# A nanobody against a Pseudomonas ketopantoate reductase C-terminal domain-containing protein

Target sequence: MTQDIAGSQRHPPSNFAKTPIDEMGLPPHLLNELQVQLDKIHTDATHEMLVHDLIYAKGLLRGLEVGKVLPTSQCLNLLELIENAYVNRDAQLRHGTV

Starting nanobody, numbered sequentially along the chain: QVQLVESGGGLVQAGGSLRLSCAASGFTFSIDGEHWYRQAPGKEREWVAAIFSETSSTHYADSVKGRFTISRDNAKNTVYLQMNSLKPEDTAVYYCNVGILRSGGTLDEYWGQGTQVTVSA

Computed backbone of the complex, before any changes:
């Protein structure tokens, strides 16, 4: 689980910090691409865009896993980061704030 | 046909506990996770928690962290929300929600009819 910037100052046992993406030892080109995907998810303006970007990011991670570019455990950690970004952004969009 | 049926709501005193269930049929996988939302009278629908089957990861709104736990029983195709240390502000209709990826890349959302939770002071 990513830390949630809103909850990040508390380091609660149930949501202990995960390795930050830039500390996962990713090759620089993969780190850059994954940061781009996270940035898209964090800034998507509509639920439709957000779902599209979630599906894209999952597909990218599956390709990296199937192609043995990254080990499965690392792909699962990255997927959890994507999932956390998704739920946080989805909640923001659904609150009905213009 | 996709159906979601929530149950387990009721009246409980503050500090009490309830467990909600969302029995699902007509699908086995939601690409954007299984979610609980709630809506109090006069308020907007609010996201509460999510579980993703691929990672077994769980995610919570700040207002419920440490008090609520989402889980899934794959054999029963059922998602649970264990709610502890309930407060009057948790009073709401609780809904489960899933997204089903269709051919062509469209995500169809499904909602249950909801179950009422009332927490008395």

All structures, and the effects of all mutations, are inferred from computational predictions rather than measured.

## CDR1 and CDR2 against the target's helices

Round 1 makes D32E and F52M in the binder. D32 hydrogen-bonds to and rests against target Y86, while F52 lies on target E83 and V87. Carrying both, the nanobody is probably a much weaker binder than the starting design, the initial baseline. No reliable pose emerges. A longer acid may misplace the hydrogen bond, or flexible methionine may poorly replace a flat ring.

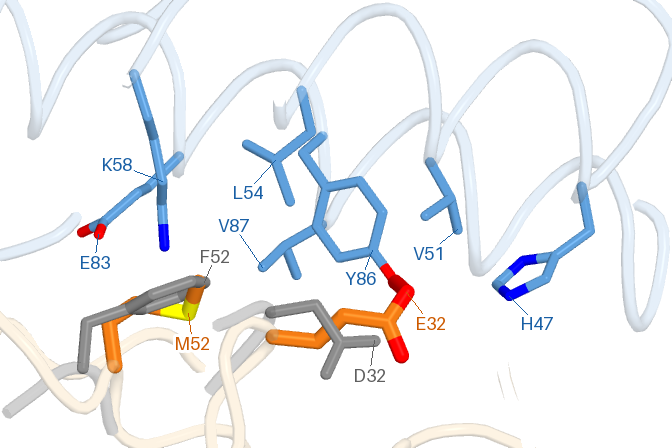
D32E and F52M near target E83, Y86 and V87, with old side chains gray, new ones orange and target residues blue. Throughout, dashed lines are the polar contacts of just the one model drawn; only those that persist from model to model count as bonds in the text.

Round 2 tries E54G. Binder E54 forms salt bridges with target K58 and R62, though it also sits near the like-charged E83. The predicted effect on binding is detrimental, and the pose becomes uncertain. Glycine offers no charge pairing and may also loosen the loop.

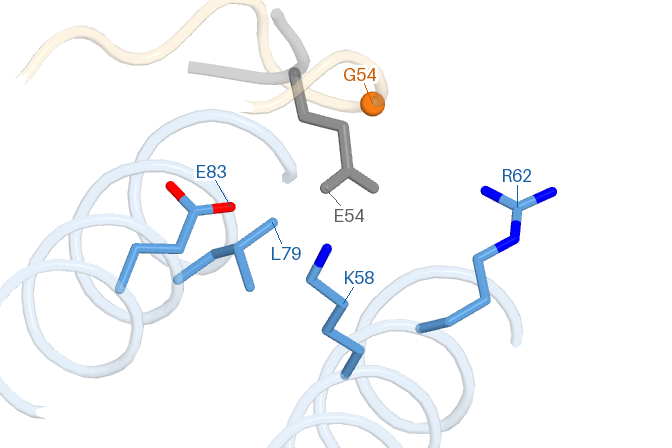
E54G near target K58, R62, L79 and E83.

Round 3 replaces the same salt-bridging glutamate through E54M. This mutation is expected to lower affinity sharply, again without a dependable pose. Methionine has similar reach but no charge, suggesting that length alone is insufficient here.

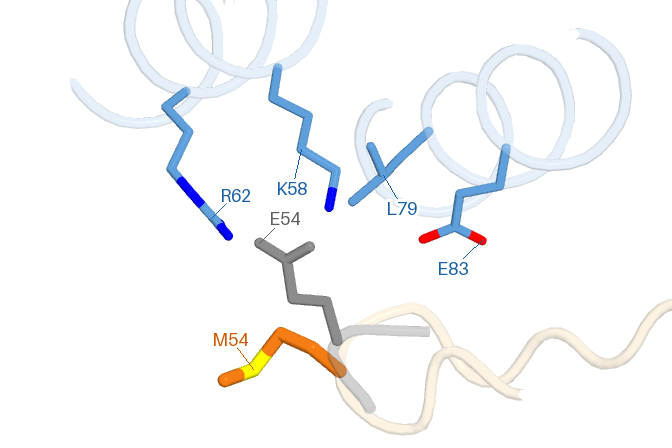
E54M laid onto the earlier pose, near target K58, R62, L79 and E83.

Round 4 pairs F52S, at the ring covering target E83 and V87, with T58L, at a binder residue lacking steady contact. Once they are introduced, the modelled interaction weakens greatly and its geometry is unresolved. Losing the ring's broad surface is a plausible cause, though T58L may contribute.

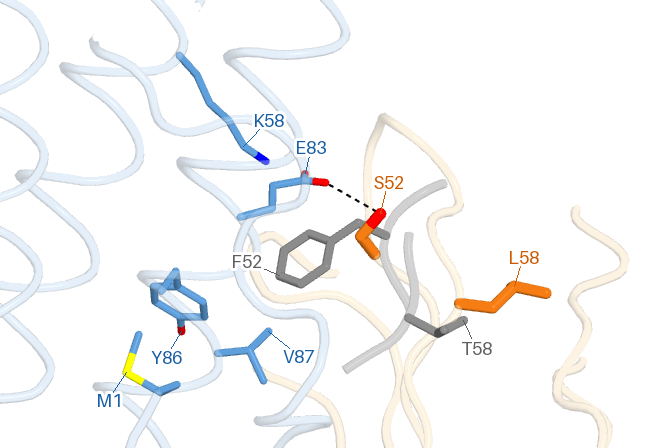
F52S and T58L, with target K58, E83, Y86 and V87.

## CDR3 and the charged face of CDR2

Round 5 combines A50S and G105W. Binder A50 only grazes target V87, and G105 has no lasting contact. The pair is a predicted gain for binding and becomes the baseline. S50 still grazes V87, and W105 brushes target I55. The pose shifts: binder D32 trades target Y86 for a salt bridge with K58, binder I31 loses its backbone hydrogen bond to K58, and binder R45 meets target V98. This rearrangement may matter more than either side chain's slight contact.

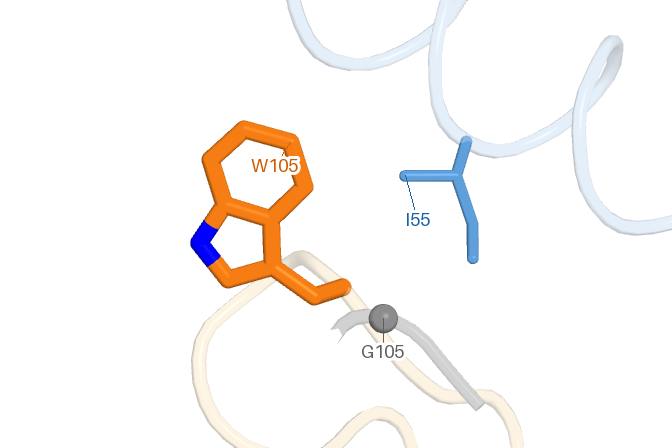
G105W beside target I55.

Round 6 introduces E54R and G104S. Binder E54 now pairs with target K58 and rests on L79, while G104 skims target I55. In a word, the prediction is better, and both mutations join the baseline. R54 forms a salt bridge with target E65 and lies along L76 and L79, despite the nearby positive R62. S104 makes no steady contact, but binder L107 gains target I55 and binder E109 gains target H47. Position 54 appears to benefit from a charged side chain that finds a partner, although arginine's share of the gain is not isolated.

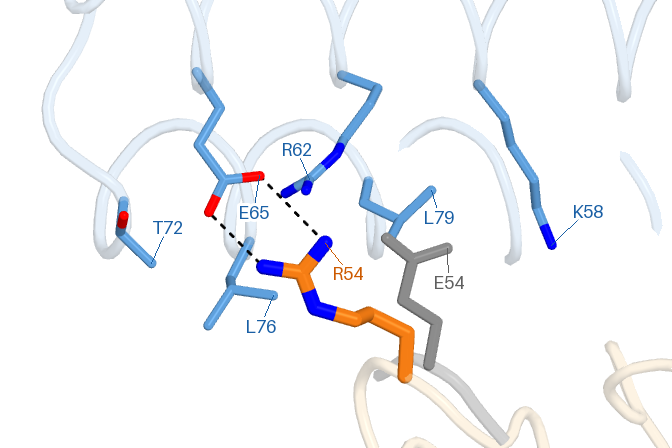
E54R among target K58, R62, E65, L76 and L79.

## The CDR2 loop around target E83

Round 7 makes G33S and T55S. Binder G33 has no steady contact, whereas T55 leans on target L79 and E83 and hydrogen-bonds to the latter. Carrying these mutations, the nanobody is probably a far weaker binder than the baseline. It adopts a different pose, with S33 hydrogen-bonded to target E80 and S55 keeping E83 but leaving L79. The new hydrogen bond apparently cannot compensate for the repositioning.

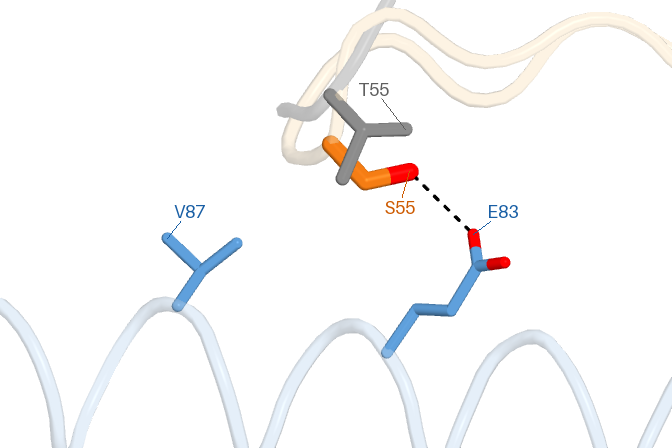
T55S near target E83 and V87, with the old binder laid onto the new pose.

Round 8 tests S53A, at a binder position without persistent target contact. The computed effect on binding is neutral, and the baseline stays. A53 also makes no steady contact, although binder Y37 regains packing on target R94 that it lost in round 6. The serine hydroxyl seems dispensable.

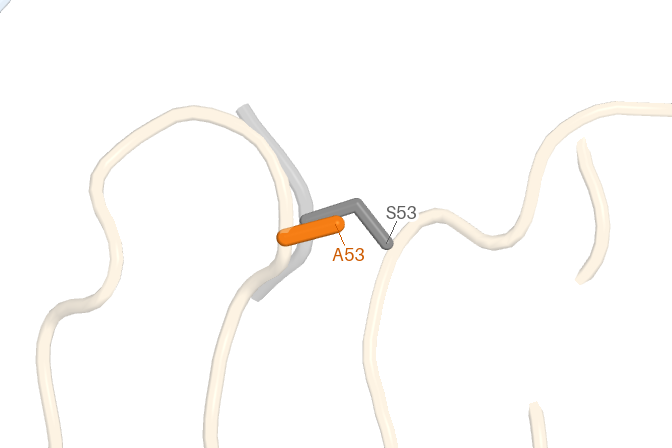
S53A, with no target residue close enough to draw.

Round 9 brings together F52W, L101I and W105D. Binder F52 covers target E83 and V87, while L101 and W105 lightly touch target I55. These mutations are expected to lower affinity. W52 extends its packing to target L54 and Y86, and I101 and D105 still skim I55. The broader contact does not explain the loss; the larger ring may fit awkwardly, or aspartate may poorly suit its hydrophobic neighbor.

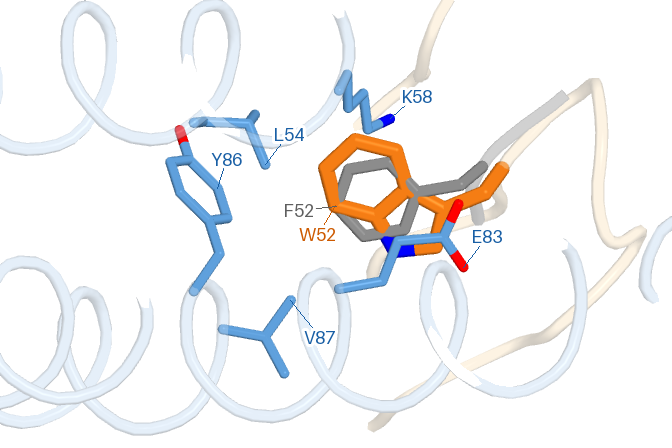
F52W among target L54, K58, E83, Y86 and V87.

Round 10 tests T55S alone, removing a methyl group from the threonine that contacts target L79 and E83. Once it is introduced, the predicted interaction weakens markedly. The pose shifts, leaving S55 only fleeting contact with target K58 and E83. Binder D32 approaches the like-charged E83, binder W47 loses target A91, and binder E109 loses target H47. In this background, threonine's branch may help keep the loop seated.

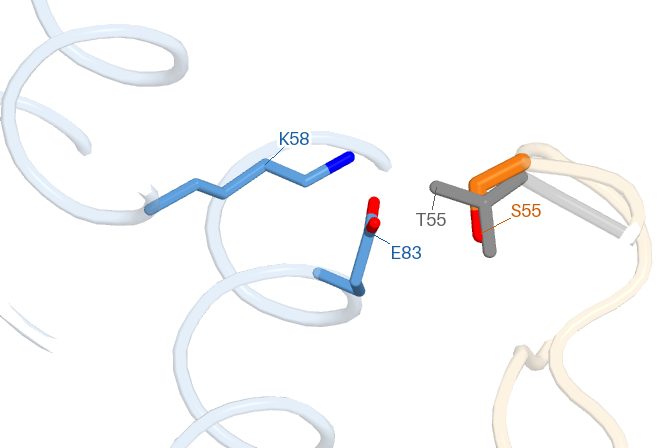
T55S near target K58 and E83, with the old binder laid onto the new pose.

Round 11 combines S53P, R54E and L107I. Binder S53 has no steady contact, R54 engages target E65, L76 and L79, and L107 lies on target V51 and I55. The set is a large predicted loss for binding. I107 keeps both contacts and P53 makes none, but E54 pairs only with target K58, and binder E109 leaves target H47 as the pose shifts. Giving up arginine's contacts is a likely cost, and proline may also distort the loop.

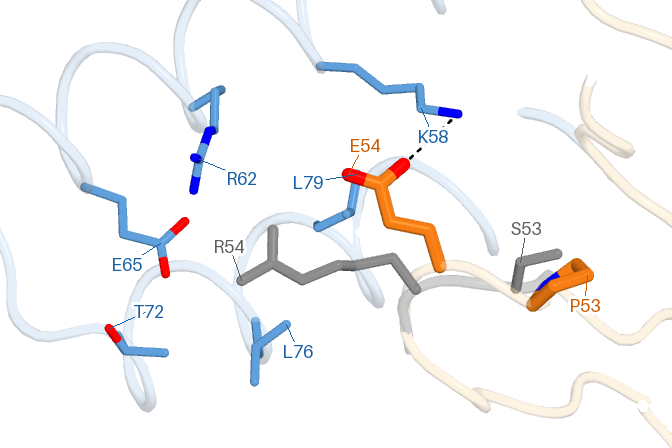
R54E and S53P, with target K58, R62, E65, L76 and L79.

Round 12 makes F29G, S53A and T55S. Of the three binder residues, only T55 has steady contacts, with target L79 and E83. The predicted verdict is better, and all three enter the baseline. S55 now retains both L79 packing and the E83 hydrogen bond, while G29 and A53 stay out of contact. Since S53A alone is neutral and T55S alone is harmful in the predictions, context evidently matters. F29G may let the loops settle differently, but the contacts do not account for the gain.

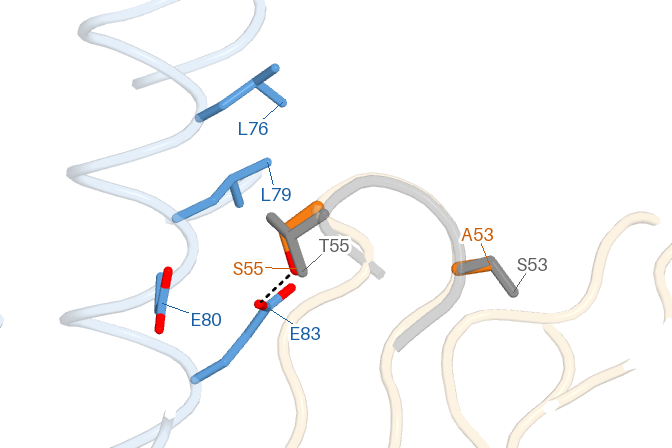
T55S and S53A, with target L76, L79, E80 and E83.

## CDR3 and the packing surfaces of CDR2

Round 13 introduces S103P at a binder position with no stable target contact. Carrying it, the nanobody is probably a stronger binder, and it becomes the baseline. P103 itself stays out of contact, but binder W105 now lies against target K58, G59 and R62. Binder E44 loses target H95, and binder S55 loses target L79. Proline restricts the backbone and may hold CDR3 so that tryptophan settles onto the helix, where glycine leaves room for a ring.

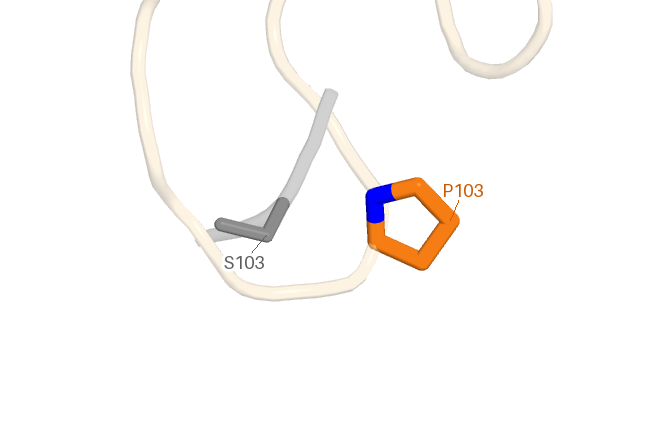
S103P, with no target residue near enough to draw.

Round 14 tries F52R, replacing the binder's ring over target E83 and V87. The predicted effect on binding is severely detrimental, and no convincing pose is found. Arginine could in principle pair with E83, but the site seems to need compact nonpolar packing more.

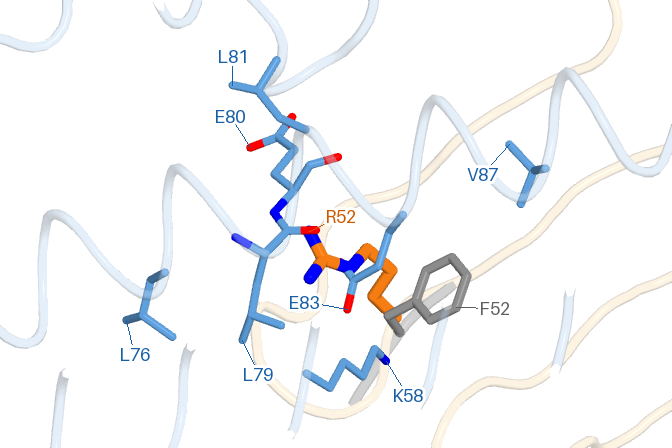
F52R laid onto the earlier pose, near target K58, E80, E83 and V87.

Round 15 makes S50P, L107Y and E109Y. Binder S50 grazes target V87, L107 rests on target V51 and I55, and E109 touches and hydrogen-bonds to target H47. Together they are expected to lower affinity greatly, and the pose is uncertain. Proline could disrupt the strand leading into CDR2, or the tyrosines could crowd the interface.

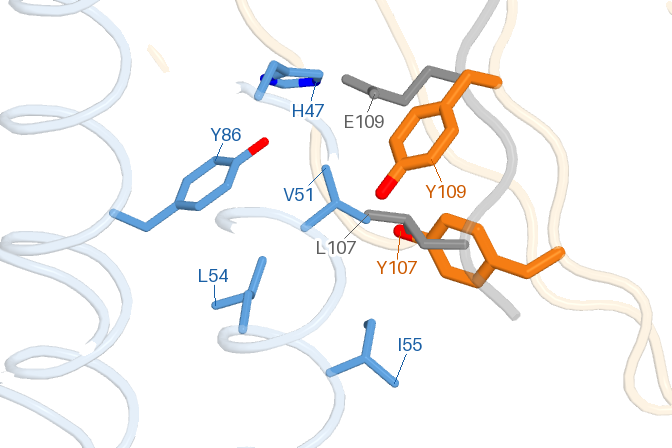
E109Y and L107Y laid onto the earlier pose, near target H47, V51 and I55.

Round 16 pairs F52I with S57T. Binder F52 packs against target E83 and V87, while S57 touches target E80 and hydrogen-bonds to E83. Once both are introduced, the computed interaction weakens drastically, with no trustworthy pose. Isoleucine may lack the ring's flat surface, or threonine's extra methyl may disturb the hydrogen bond.

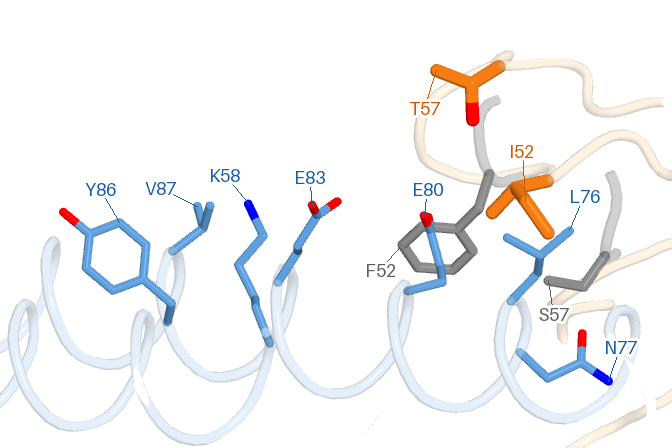
F52I and S57T near target E80, E83, Y86 and V87.

## What the target wants from a binder

The best design is that of round 13, carrying F29G, A50S, S53A, E54R, T55S, S103P, G104S and G105W. It has a confidently modelled interface and is predicted to bind far better than the start.

Final sequence: QVQLVESGGGLVQAGGSLRLSCAASGFTGSIDGEHWYRQAPGKEREWVASIFARSSSTHYADSVKGRFTISRDNAKNTVYLQMNSLKPEDTAVYYCNVGILRPSWTLDEYWGQGTQVTVSA

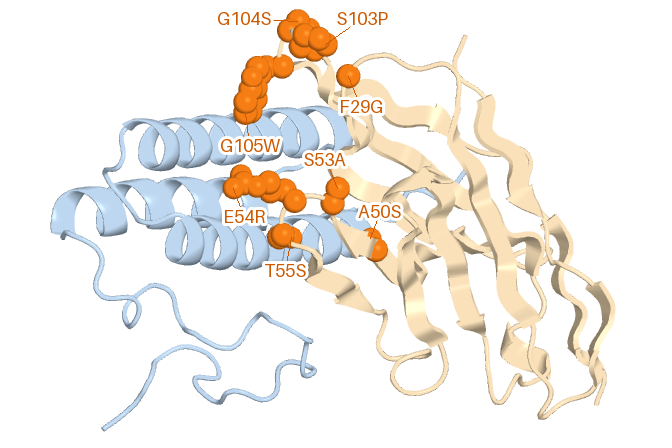
The final complex, with the target pale blue, the binder pale orange and side chains that differ from the start as orange spheres.

The predictions favor nonpolar packing on the target's helices: binder F52 on E83 and V87, W47 on V87 and A91, L107 on V51 and I55, and W105, apparently positioned by P103, on K58, G59 and R62.

Around these, they favor matched polar partners. Binder R54 reaches across target L76 and L79 to E65, and binder D32 pairs with target K58. Small hydroxyl side chains at binder positions 55 and 57 hydrogen-bond to target E83, while binder Y37, H59 and E109 hydrogen-bond to target D90, N84 and H47, respectively.

The predictions disfavor replacing F52: every design that does so fares worse, though only F52R is tested alone. They also argue against uncharged glycine or methionine at position 54, and against T55S without the accompanying changes at 29 and 53.